User: The target is a translation elongation factor EFTu/EF1A C-terminal domain-containing protein from Gammaproteobacteria: MNNQREPDVEALVTYLSTEDGGRKSAMYEGFSPNHLVRDDYLTSGRHEFLDKDVVYPGDTVRVNVWFITPGVYPNTLWVGREISVQEAGHVIGTAGITKIYNKVLEKSS

The starting binder is a nanobody: EVQLVESGGGLVQAGESLRLSCAASGSLGRIAEAGWYRQPPGKQREGVAAIFMSGTTNYAESVKGRFAISKANAKNTVYLQMNSLRPEDTAVYYCKVSTGRGNYWGQGTQVTVSS

How does it sit on the target?

Reply: All structures and binding outcomes here are predictions, not measurements. Numbering is sequential along each chain, with no antibody scheme.

In the binder's CDR2, Phe52 rests on target Glu82 and Ile83, Met53 lies against target Thr14, Leu16 and Thr94, and Ser54 and Thr56 hydrogen-bond to target Glu82. In CDR1, Arg30 meets target Asp20 and Ala32 meets target Val91. Framework Lys64 sits near a like charge, target Lys107.

User: What does A32P/G100F do to the binder?

Reply: Ala32 touches target Val91, while Gly100 in CDR3 grazes target Leu16, Asp20, Gly21, His90 and Val91. The pair is expected to hurt, and the design has no reliable pose. Proline may strain CDR1, or phenylalanine may lack room, but their effects cannot be separated.

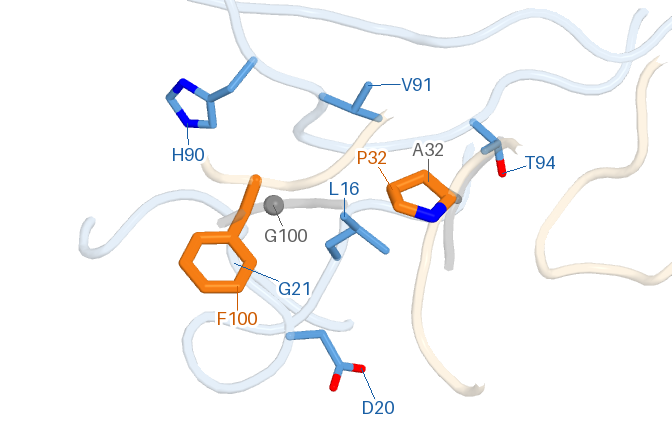
A32P/G100F near target Leu16, His90 and Val91, with old side chains gray, new ones orange and target residues blue. The close-ups each come from a single predicted structure, whose polar contacts are dashed; the text goes by what most predictions agree on, which may be fewer bonds.

User: What about N103D?

Reply: Asn103 in CDR3 only brushes target Gly89. Computed binding goes up, and this design becomes the parent sequence, on which further mutations are made. The aspartate adds a negative charge but holds no consistent contact with the target, so the contacts do not explain the gain.

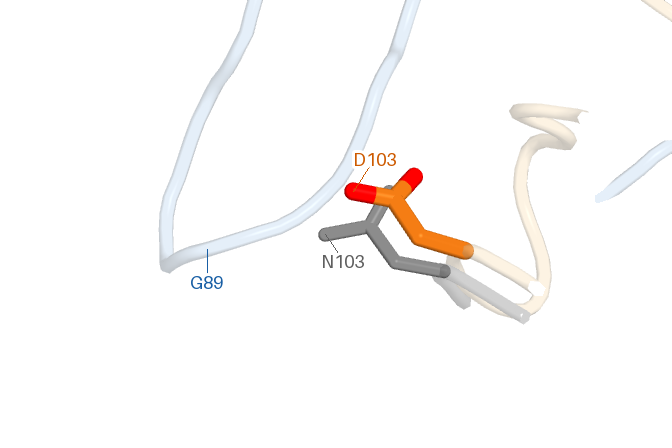
N103D beside target Gly89.

User: How does F52R fare?

Reply: Phe52 lays its ring against target Glu82 and Ile83. With arginine, the design is far less likely to bind, by the model, and no clear pose emerges. A positive charge might seem suited to the glutamate, but this spot probably needs a flat, nonpolar group covering the strand.

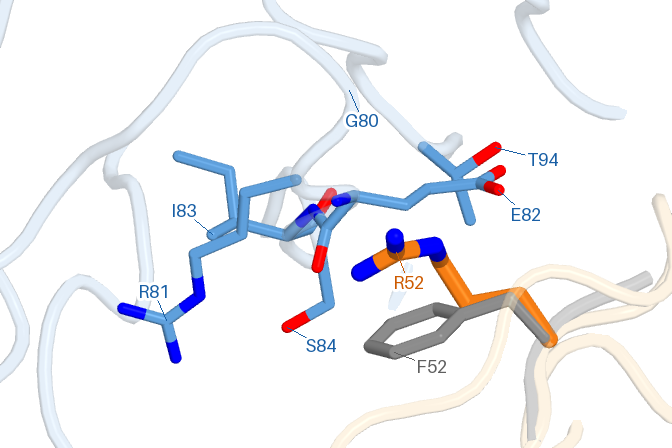
F52R laid onto the parent's pose, near target Arg81, Glu82 and Ile83.

User: And N58Y?

Reply: Asn58 in CDR2 touches target Trp78 and hydrogen-bonds to the backbone of target Glu82. Computed binding goes down sharply, leaving the binder's placement uncertain. Tyrosine is probably too long to reproduce the short amide's bond to the strand.

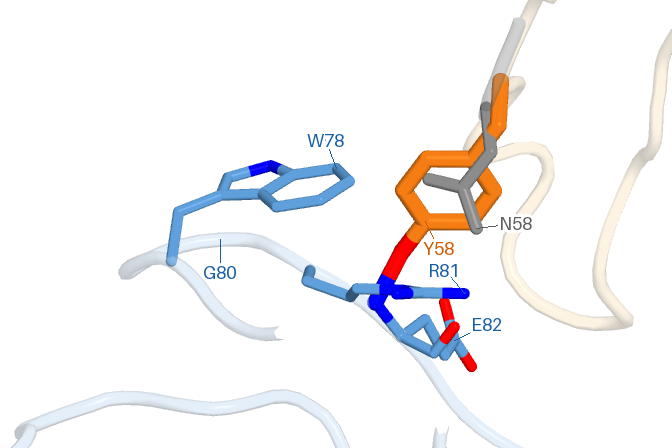
N58Y with target Trp78, Arg81 and Glu82.

User: What happens with F52Y?

Reply: The parent sequence still has Phe52 on target Glu82 and Ile83. Tyrosine is expected to hurt, though less than arginine. There is no dependable pose to inspect, but keeping the ring may preserve some fit, while the added hydroxyl may be crowded or buried without a partner.

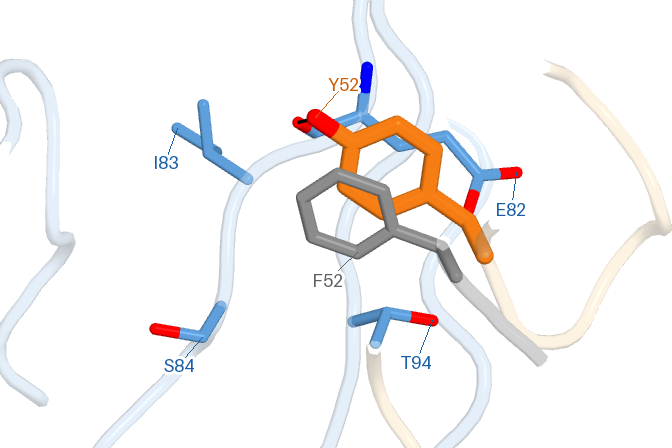
F52Y next to target Glu82, Ile83, Ser84 and Thr94.

User: What does G100S do?

Reply: In the parent sequence, the backbone of Gly100 hydrogen-bonds to target His90. Serine makes the design much less likely to bind, by the model, and it finds no convincing pose. Such a cost for so small a side chain suggests very tight space, or a backbone shape that only glycine adopts easily.

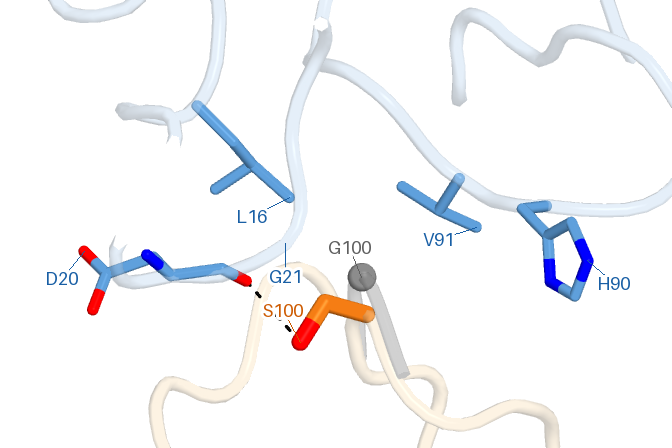
G100S among target Leu16, Asp20, Gly21, His90 and Val91.

User: How about T56D?

Reply: Thr56 leans on target Glu82 and hydrogen-bonds to it. Computed binding drops steeply, with no trustworthy pose. Aspartate replaces a hydrogen-bond donor with a negative charge beside the glutamate, so repulsion is the likely cause.

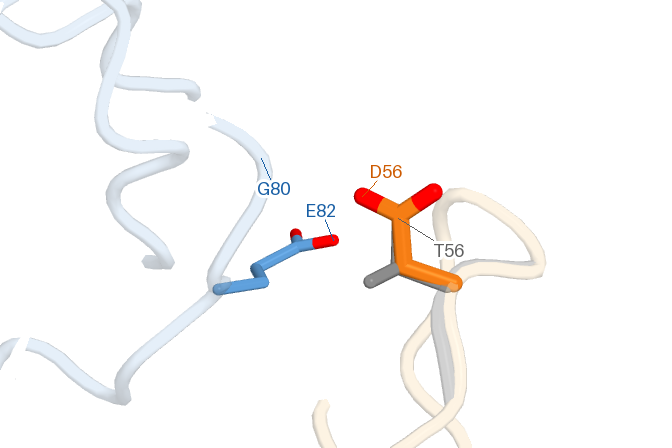
T56D overlaid on the parent's pose, beside target Gly80 and Glu82.

User: And R101Y?

Reply: Arg101 in CDR3 hydrogen-bonds to the backbone of target Glu19. The mutation is expected to help, and it joins N103D in the parent sequence. Tyr101 also bonds to that backbone, and it settles against target Asp20 and Gly21. Glycine leaves a loop's backbone exposed, and a flat ring probably covers that surface better than a flexible arginine does.

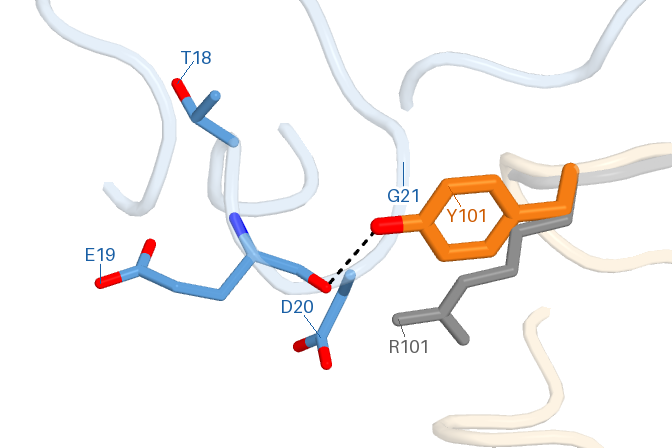
R101Y at the target loop from Thr18 to Gly21.

User: What comes of M53Q/G100W?

Reply: Met53 lies on target Thr14, Leu16 and Thr94, and Gly100 makes its backbone bond to target His90. Together the mutations are expected to hurt badly, and the pose is unresolved. Glutamine brings a polar amide to a fairly nonpolar patch, and tryptophan adds bulk where even serine is disfavored. Either could be responsible.

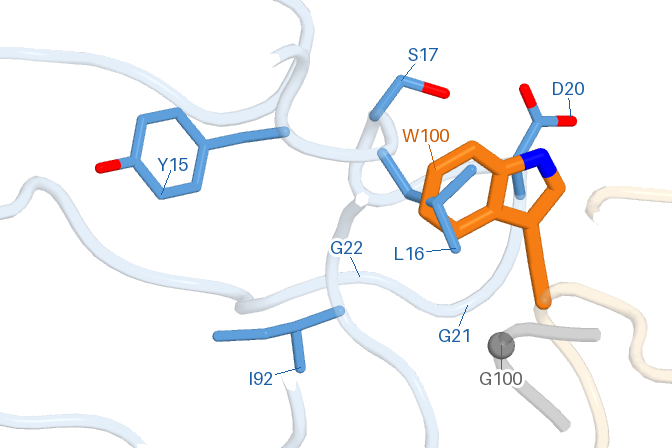
G100W placed on the parent's pose, near target Leu16, Asp20, Gly21 and Ile92.

User: What about F52N?

Reply: This replaces the ring that covers target Glu82 and Ile83. Computed binding falls a long way. The binder adopts a different pose, in which its Asn52 touches target Tyr41 and hydrogen-bonds to the backbone of target Leu42. The shift suggests that the ring helps hold the original arrangement, and it shows that new contacts need not mean improvement.

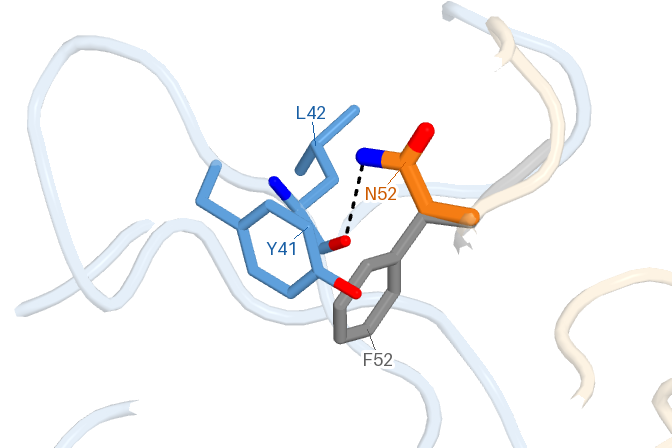
F52N with the old binder laid onto the new pose, by target Tyr41 and Leu42.

User: How does S54T do?

Reply: Ser54 hydrogen-bonds to target Glu82. With threonine the design is more likely to bind, by the model, so the parent sequence takes on S54T. Thr54 keeps the bond and also presses against the glutamate. Its extra methyl group plausibly adds packing without sacrificing the hydroxyl.

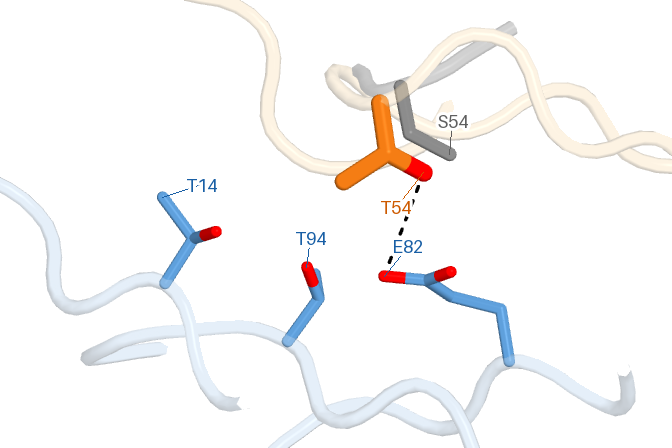
S54T with target Thr14, Glu82 and Thr94.

User: And T56V/N58E?

Reply: Thr56 touches and hydrogen-bonds to target Glu82, while Asn58 bonds to that residue's backbone. Computed binding goes down. Val56 still rests on the glutamate, and Glu58 touches target Trp78 and forms a salt bridge with target Arg81. However, the old hydrogen bonds are gone, and binder Phe52 loses contact with target Ile83. The salt bridge apparently does not repay those losses, though neither mutation can be blamed alone.

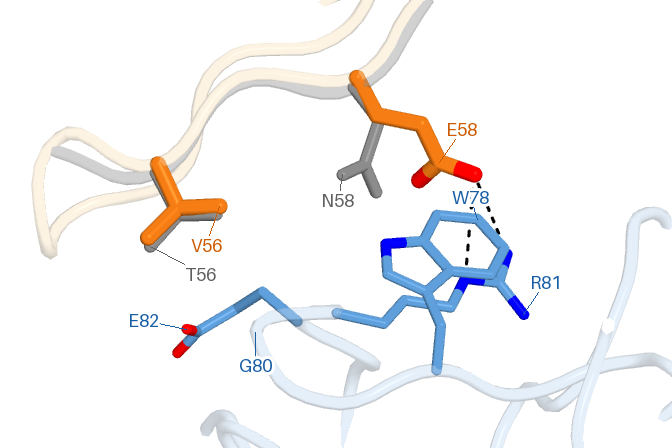
T56V/N58E near target Trp78, Arg81 and Glu82.

User: What is the effect of F52V/Y101A?

Reply: Phe52 now contacts target Glu82, Ile83 and Thr94. Tyr101 covers target Glu19, Asp20 and Gly21 and bonds to that loop's backbone. The design is far less likely to bind, by the model, and cannot be placed with confidence. Shrinking both rings probably strips packing from CDR2 and CDR3 at once, in unknown shares.

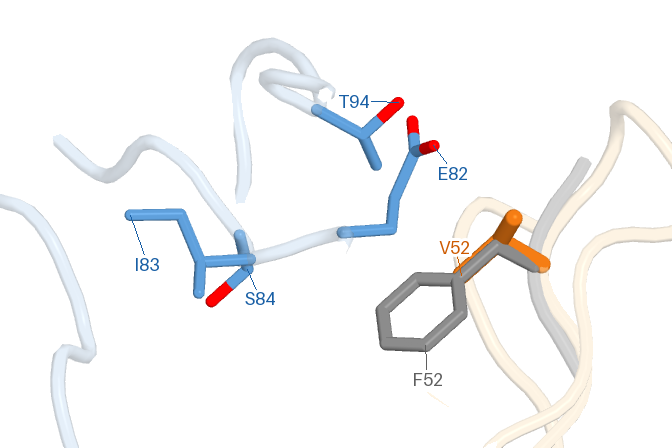
F52V superposed on the parent's pose, with target Glu82, Ile83 and Thr94.

User: What about M53D?

Reply: Met53 spreads over target Thr14, Leu16, Gly93 and Thr94. Aspartate is expected to hurt greatly, and no well-defined pose remains. It is probably too short to span this patch, and burying its charge against leucine would mean shedding water with little in return.

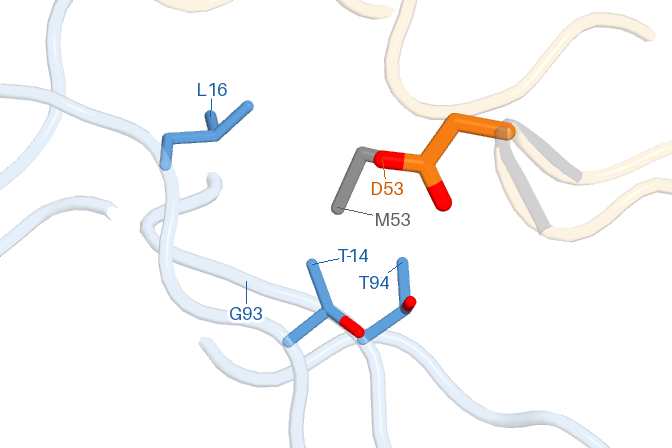
M53D set onto the parent's pose, facing target Thr14, Leu16, Gly93 and Thr94.

User: How does E33V/T56V fare?

Reply: Glu33 in CDR1 just skims target Ser84, and Thr56 touches and hydrogen-bonds to target Glu82. Computed binding goes up, and both mutations enter the parent sequence. Val33 makes no lasting target contact, Val56 stays against the glutamate without the bond, and binder Ala32 gains contact with target Val91.

Removing the charge at binder position 33 may let CDR1 settle closer. Still, neither mutation appears alone, and T56V is also part of the unfavorable pair with N58E, so the credit belongs to the combination.

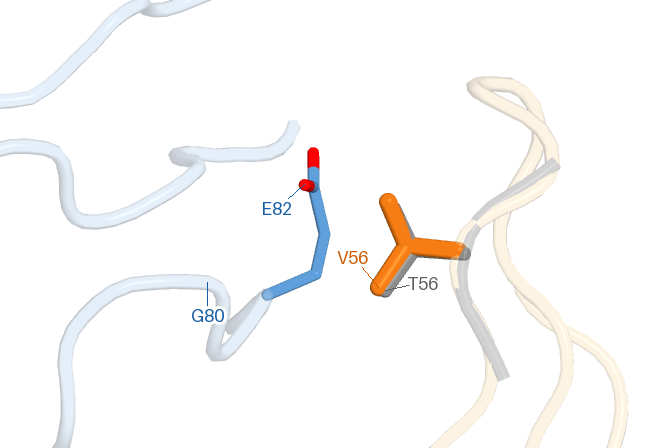
T56V beside target Gly80 and Glu82.

User: And T54I?

Reply: Thr54 both contacts and hydrogen-bonds to target Glu82. Isoleucine leaves the design less likely to bind, by the model. It still touches the glutamate but cannot bond to it, and binder Ala32 and Met53 lose their contacts with target Leu16 and Gly93, respectively. Serine and threonine share a hydroxyl, so losing it probably matters, and the extra bulk may also nudge the loops.

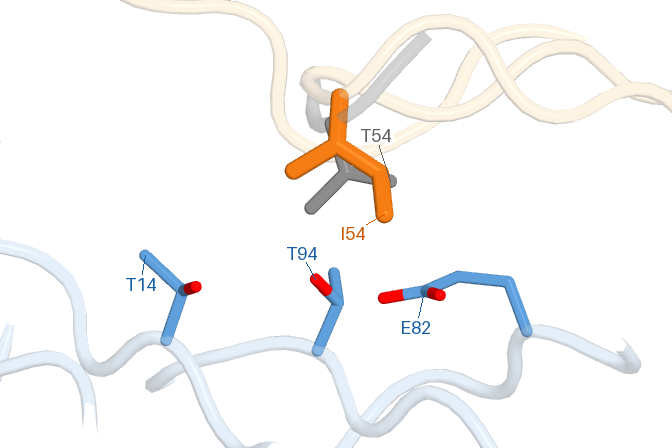
T54I near target Thr14, Glu82 and Thr94.

User: Which design is best overall?

Reply: The one carrying E33V/S54T/T56V/R101Y/N103D: EVQLVESGGGLVQAGESLRLSCAASGSLGRIAVAGWYRQPPGKQREGVAAIFMTGVTNYAESVKGRFAISKANAKNTVYLQMNSLRPEDTAVYYCKVSTGYGDYWGQGTQVTVSS

Its computed binding is far above that of the starting design, and its interface is predicted with confidence. The framework takes part too: the backbone of binder Gly47 hydrogen-bonds to target Asp39, and binder Glu61 forms a salt bridge with target Lys107.

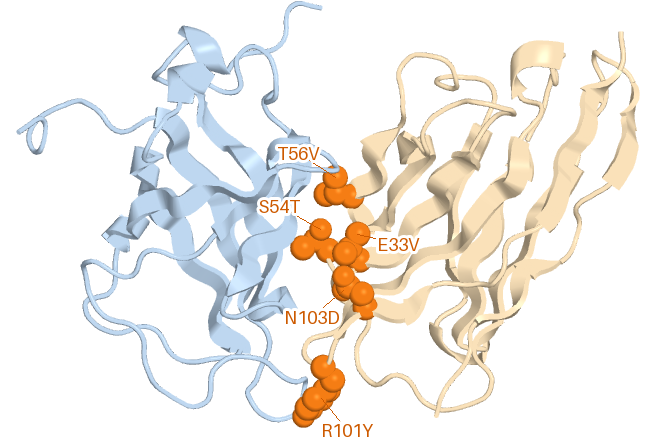
The whole final complex, with the target pale blue, the binder pale orange and side chains that differ from the start as orange spheres.

User: What does this target want from a binder?

Reply: The predictions favor a CDR2 fitted to the target's strands, with Phe52 over target Glu82, Ile83 and Thr94, and the long, nonpolar Met53 on the patch around target Leu16. Around target Glu82, they prefer a small hydroxyl-bearing residue at binder position 54, ideally threonine, an uncharged threonine or valine at 56, and Asn58 reaching the backbone.

In CDR3, they favor Gly100 against target His90 and an aromatic Tyr101 on the target loop from Glu19 to Gly21. Binder Asp103 is also preferred, as is Val33 paired with Val56, although positions 33 and 103 have no steady hold on the target.

They disfavor replacing binder Phe52, even with tyrosine, adding a side chain at 100, putting aspartate at 53 or 56, bringing a bulky ring to 58, or trading the hydroxyl at 54 for nonpolar bulk.